A lysine on a helix of ribosomal RNA-processing protein 40, from Delphacidae, stands out at this site: it pairs with an aspartate of the starting nanobody while also lying against an isoleucine and a leucine.

The target sequence is: MEVNVNDVVLPGDRVSSSNFSNLHKSSKILGPGLRLFEGQVYVSKGGVLKQNKLIFWVESQKKRYVPASDEFVIGIVTQKSGDYYKVDIGASELASLSYLSFEGATKKLRPDIKVGDALYTKVLTAKRDMEPELVCVDSHWKKGRLGFLNTNGFIFTCSLTLTQKLLSKNRPLEKMAENRKFEIAVGLNGRIWINADTEVVKPLINTILELELLSEEEINKNCSNIFSKNCKI

The starting nanobody is: QVQLQESGGGLVQPGGSLRLSCAASGSDDDAIVMGWYRQVPGKERELVATIFLSGNTHFADSARGRFTISRGNAKNTVYLQMNNLKPEDTAVYYCWSQWLGDGLERTWGQGTQVTVSS

Folding the sequences together gives this model.
Amino acid sequence: MEVNVNDVVLPGDRVSSSNFSNLHKSSKILGPGLRLFEGQVYVSKGGVLKQNKLIFWVESQKKRYVPASDEFVIGIVTQKSGDYYKVDIGASELASLSYLSFEGATKKLRPDIKVGDALYTKVLTAKRDMEPELVCVDSHWKKGRLGFLNTNGFIFTCSLTLTQKLLSKNRPLEKMAENRKFEIAVGLNGRIWINADTEVVKPLINTILELELLSEEEINKNCSNIFSKNCKI
Amino acid sequence: QVQLQESGGGLVQPGGSLRLSCAASGSDDDAIVMGWYRQVPGKERELVATIFLSGNTHFADSARGRFTISRGNAKNTVYLQMNNLKPEDTAVYYCWSQWLGDGLERTWGQGTQVTVSS
């Protein structure tokens, strides 16, 4: 459908040419969420279509994660800054993570963490008007499942509500794993990392997306059967 | 990249039927999920029906019992059979799909108008 500046837009919408009537064809700049195809501008992500002078983009209206202590999250390292990493966890501010907050780390033995790495981390402190603090160790200074997430894995996002359901006390992910092996890390910030054999990846993702439509009770009853059905050739 | 082509919309009388179709092009892969949303001007886009890779389906309450979603013989093709149409079904219907890429990549069609009126 044709859309205009300040409209709510969806992937595949076409930006009406009337939005460009004051511009030479080569002078417009397409920012995030827009692409050019056969001379026409198309929307590639959901949001609100925006313009500032010659620049057009789609502004996302996703809800931000609100950090809380003891929550597990998936973060992406954005900077190395002295004794700390800056980590994007989908909150309003970057989080900080001391290099000493890894198992075995010392002033002379820093973890081999690079910008762009994905980490499974725990929120240590989350106070109003303060940068959240993360750790990659438990209270006994052991990493457990925390730390670097293998780059062969696949990261995607889901609703915050779904992540809470997947981590519920009924342990639906453990029930699903009884049939087929996979690795999974669920961040309460709406990020999921999976690593599995090629033939399992799509069934697993399809199952998780199907579960998003279900209540917690329905998930607990049905998750293993749905996964098994999705895995059949 | 992936593009979705919808067809089958139009004007129909109350109680009538329409079949919408959607085909994906630009990928040799299978879509993870495909489905239909609809939007009445001034309202939020709402889910109508979803079909998963397994063949399992999901319907909004307003569509359950009247609409059917199915995969076609051609790869990444879906149909929405809409029966016993009512004036409140009038909307732009959007095909959508999700694909495995750099994350889960969502793609929407351009939309097809369905108008139910006498």

That lysine is target K202, and its partners are binder D29, I32 and L100. Nothing here is measured in a lab: the structures are predicted, and each effect is judged by computation. Every variant is made from, and compared with, the best design so far, called the incumbent.

What does T107E do in the binder's CDR3, where the threonine has no consistent contact with the target? It is predicted to weaken binding and is dropped. The variant cannot be placed reliably on the target, and contacts do not explain the loss.

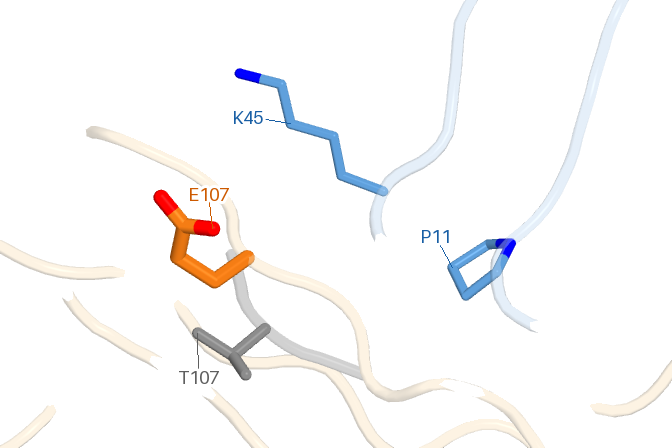
T107E is shown near target P11 and K45, with the old side chain gray, the new one orange and target residues blue. Each close-up shows one of several predicted models, with close polar atoms joined by dashes; the text goes by what most predictions agree on, which may be fewer bonds.

How does L53V fare in CDR2, where the leucine only grazes target K202 and N206? Predicted binding is much weaker, and no dependable pose emerges. Valine is shorter and branches closer to the backbone, so it may lose the reach to the target helix or disturb the loop.

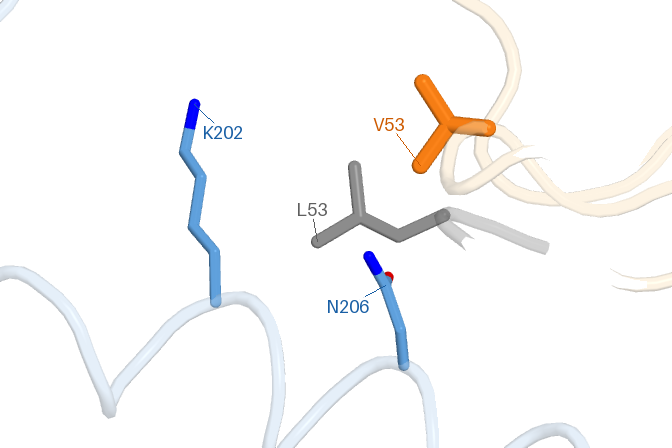
L53V is shown with target K202 and N206.

What about L53K, which puts a charge at that same light contact with target K202 and N206? This is a far poorer predicted binder, with no trustworthy placement. Lysine has length, but its positive charge is probably unwelcome beside K202.

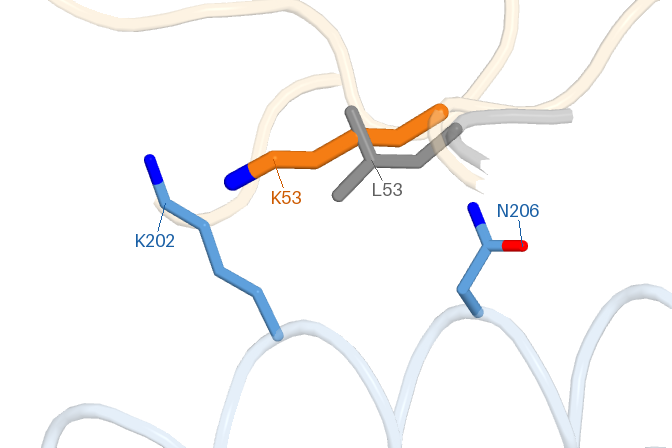
L53K is overlaid on the incumbent's pose, beside target K202 and N206.

What happens with L104F, at a CDR3 leucine that rests against target F154, F156 and I205? The mutation is predicted to impair binding severely, and its new contacts are uncertain. Both side chains are hydrophobic, so the likely problem is shape: a rigid ring may not fit where leucine does.

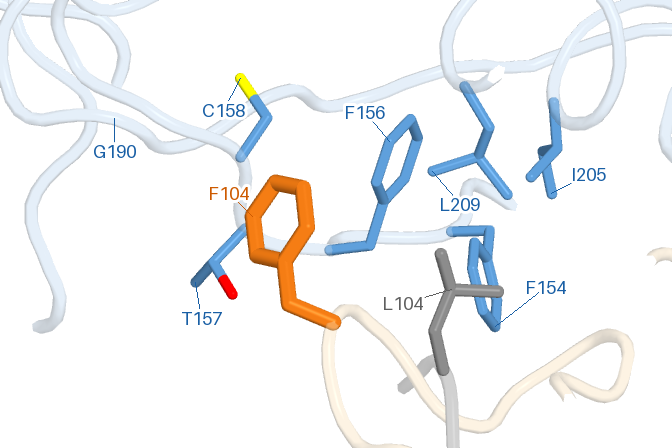
L104F is overlaid on the incumbent's pose, among target residues including F154, F156, I205 and L209.

What follows from L100P, at the CDR3 leucine lying against target F154 and K202? Predicted binding is far weaker, with no convincing pose. Proline restricts the backbone and offers less reach, so it could both bend the loop and give up the packing.

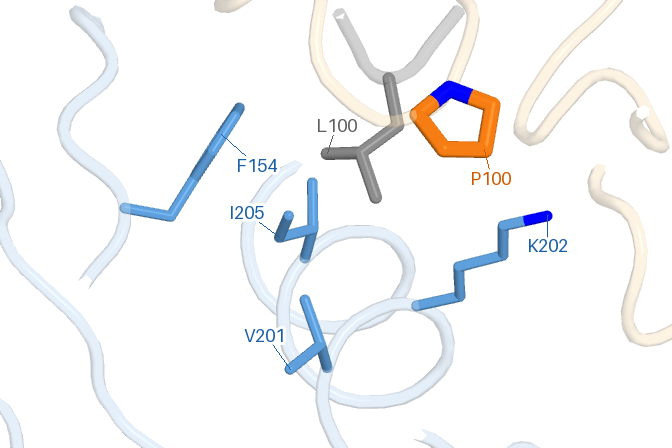
L100P is overlaid on the incumbent's pose, near target F154, V201, K202 and I205.

How does N56T compare, given that this CDR2 asparagine hydrogen-bonds to target E210 and K229 and also leans on E210? Predicted binding is essentially unchanged, so the starting design remains the incumbent. Threonine still touches E210 but loses the hydrogen bonds, while the binder shifts and its L53 settles against target K202. Those bonds may be worth little, or the new packing may offset their loss.

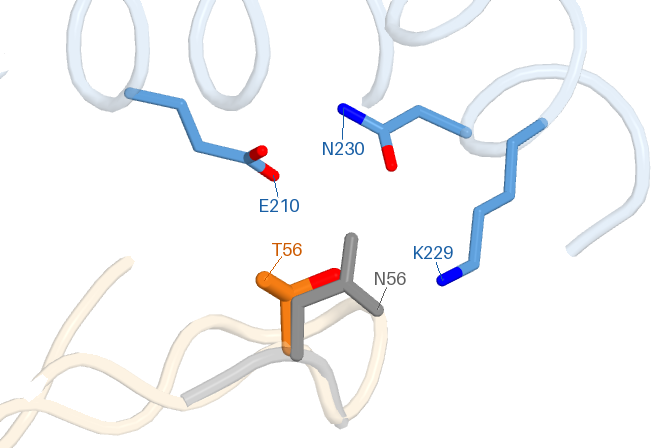
N56T is shown with target E210, K229 and N230, the old binder overlaid on the new pose.

What is the effect of R106I, at a CDR3 arginine with no lasting target contact? The variant is a poorer predicted binder and cannot be positioned with confidence. No lost contact accounts for this, though an effect on the loop's own shape is possible.

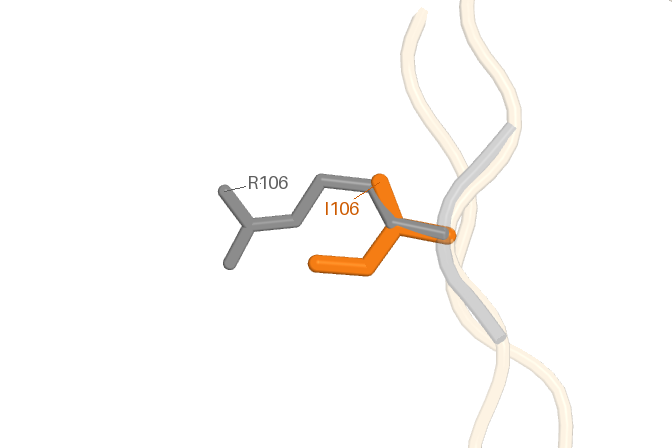
R106I is overlaid on the incumbent's pose, with no target residue near enough to draw.

What does S54R do to a CDR2 position whose serine hydrogen-bonds to target N230? It is predicted to weaken binding greatly, leaving the pose unresolved. Arginine is much larger than serine and may crowd the target's C-terminal stretch, which also carries positively charged lysines.

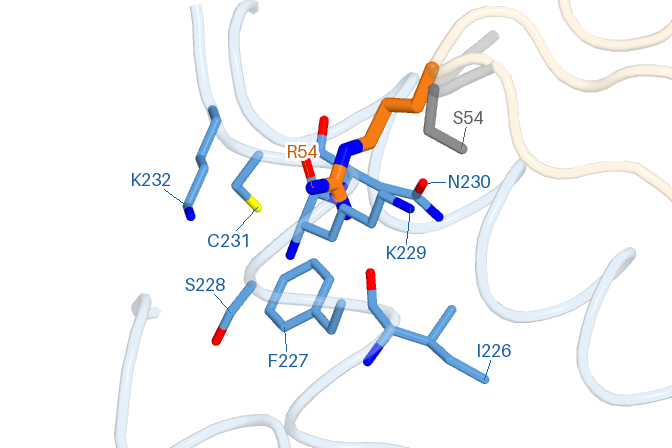
S54R is overlaid on the incumbent's pose, beside target residues I226 through K232.

How does L100K fare in place of the leucine that meets target F154 and K202? It is a much poorer predicted binder, without a reliable pose. A charged tip is probably a bad substitute for leucine against F154, and K202 may repel it.

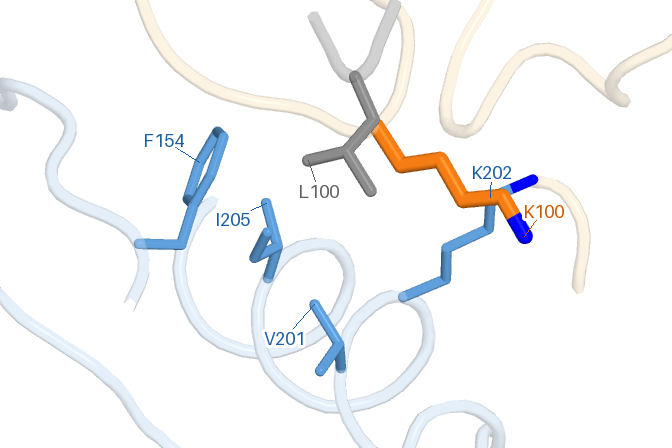
L100K is overlaid on the incumbent's pose, with target F154, V201, K202 and I205.

And the opposite charge, L100D, at the same contact with target F154 and K202? It is predicted to impair binding, though less than proline or lysine does, and its placement is again uncertain. All three substitutions plausibly sacrifice hydrophobic packing, which attraction between aspartate and K202 might partly repay.

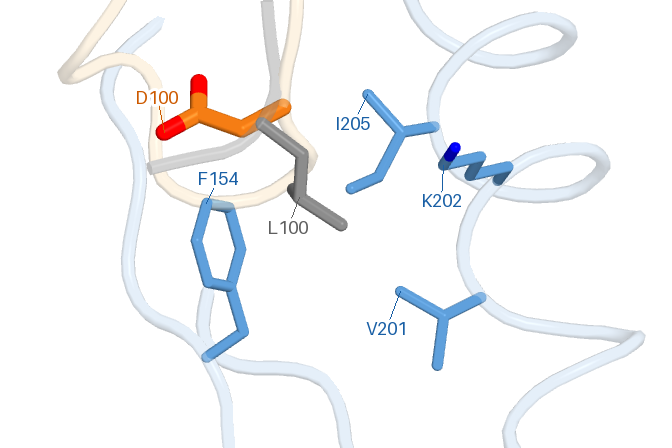
L100D is overlaid on the incumbent's pose, near target F154, V201, K202 and I205.

What comes of H58E, where the CDR2 histidine sits against target L213? Predicted binding is much weaker, and no clear pose is found. A carboxylate prefers water or polar partners, so it is likely a poor replacement for a ring beside leucine.

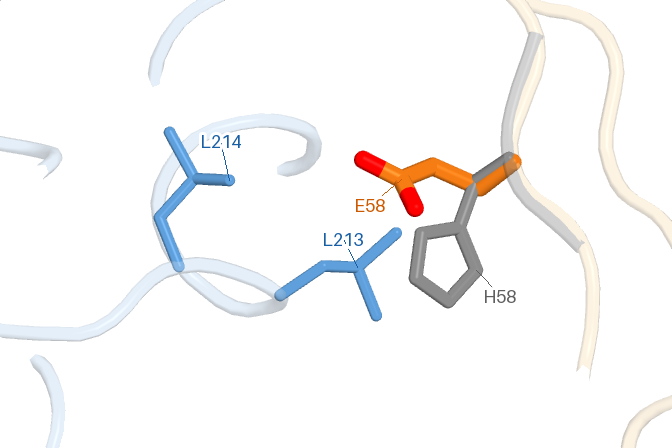
H58E is overlaid on the incumbent's pose, beside target L213 and L214.

What about Q98R, at a CDR3 glutamine that just brushes target L209? It is predicted to strengthen binding, and the variant becomes the incumbent. The arginine lies against target L209, hydrogen-bonds to the backbone of T157 and forms a salt bridge with E212. The pose also moves, giving binder S54 a backbone hydrogen bond to target N206. Arginine seems to suit this mixed surface because its hydrocarbon stem can cover the leucine while its charged tip reaches polar partners.

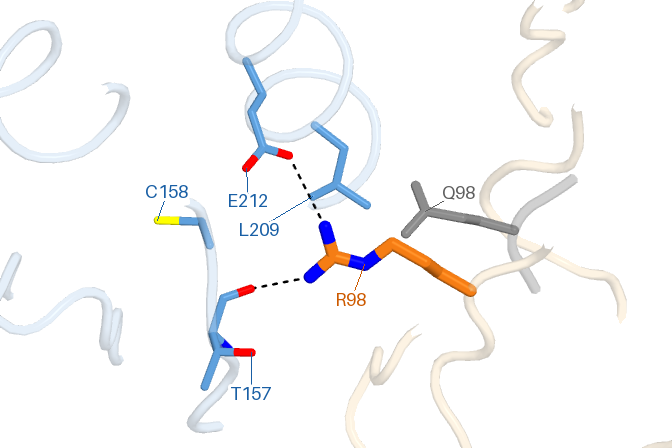
Q98R is shown with target T157, C158, L209 and E212.

What does W99F do on top of Q98R, at a CDR3 tryptophan that keeps no regular contact with the target? The variant is a better predicted binder, so W99F is carried forward too. The pose shifts, but phenylalanine makes no consistent contact either. Contacts therefore leave the gain unexplained; the smaller ring may change how the loop sits.

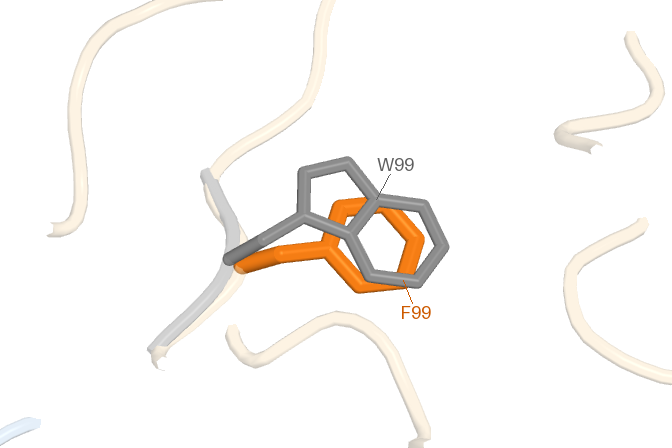
W99F is shown with the old binder overlaid on the new pose and no target residue near enough to draw.

How does L53W fare when added to Q98R+W99F, replacing the leucine that skims target K202 and N206? It is predicted to improve binding and joins the incumbent. Tryptophan spreads over target K202, P203, N206 and I233, with a backbone hydrogen bond to N206. As the pose adjusts, binder L100 loses its contact with K202. A broad, uncharged ring probably covers surface that leucine hardly reaches, which would also fit the losses with short valine and charged lysine.

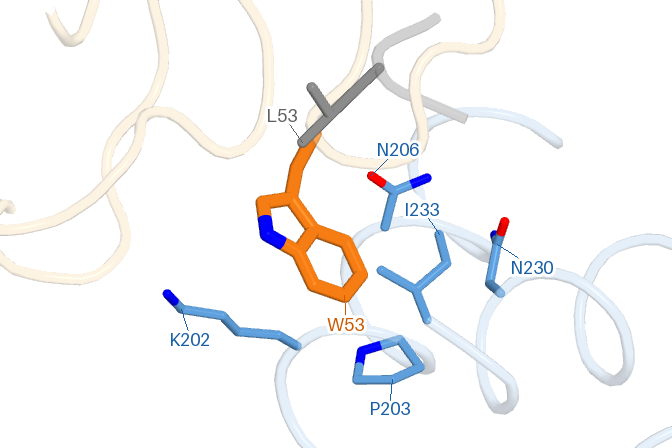
L53W is shown with target K202, P203, N206, N230 and I233.

What happens with H58Y, which exchanges the histidine against target L213 for another ring? Predicted binding is far weaker than the incumbent's, so histidine stays. There is no dependable pose to inspect, but tyrosine may be too long. Together with H58E, this suggests that the position is sensitive to both size and chemistry.

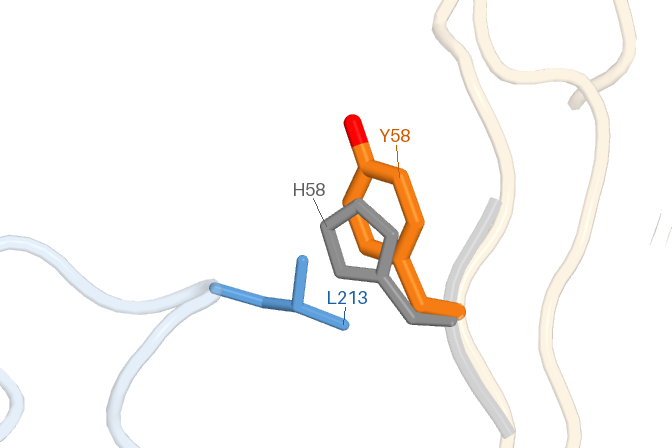
H58Y is overlaid on the incumbent's pose, beside target L213.

Which design comes out best overall? It is Q98R+W99F+L53W, a far better predicted binder than the start, with an interface modelled at moderate confidence.

Its sequence is: QVQLQESGGGLVQPGGSLRLSCAASGSDDDAIVMGWYRQVPGKERELVATIFWSGNTHFADSARGRFTISRGNAKNTVYLQMNNLKPEDTAVYYCWSRFLGDGLERTWGQGTQVTVSS

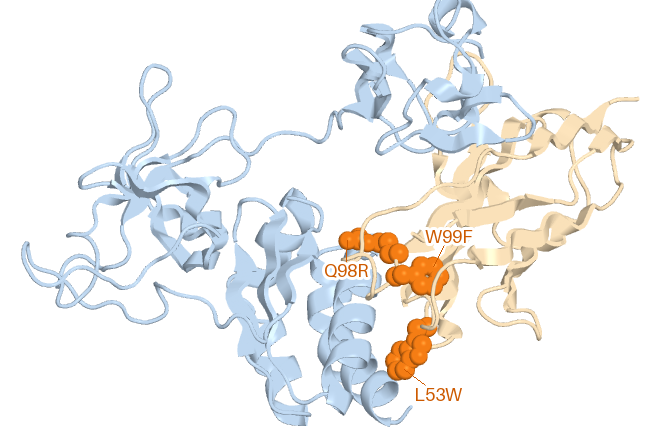
The whole final complex is shown with the target pale blue, the binder pale orange and the side chains changed by Q98R+W99F+L53W as orange spheres.

So what does this target want from a binder? The predictions favor broad coverage of the target helix running from K202 to L213. Binder D29 supplies a negative charge for K202, I32 and a large aromatic at 53 cover K202 and N206, and binder F52 lies across target L209, E210 and L213. Small polar side chains suit binder positions 54 and 56, where serine and asparagine hydrogen-bond to target E210 in the final model, and threonine is tolerated at 56 in the starting design. Histidine is preferred at binder 58, against target L213.

In CDR3, the predictions favor arginine at 98, which retains its contacts with target L209 and the T157 backbone, although the E212 salt bridge is absent from the final model. They also favor leucines at 100 and 104 for the target's hydrophobic patch of F154, F156 and I205, and phenylalanine over tryptophan at 99. The binder's framework adds contacts from Q39, R45, Y94 and W108 around target L10, P11, S44 and K45, though no variant tests them.

The predictions argue against charge or proline at binder 100, a ring at 104, valine or lysine at 53, arginine at 54, and glutamate or tyrosine at 58. They also disfavor R106I and T107E, so a loop residue without a target contact is not necessarily free to change.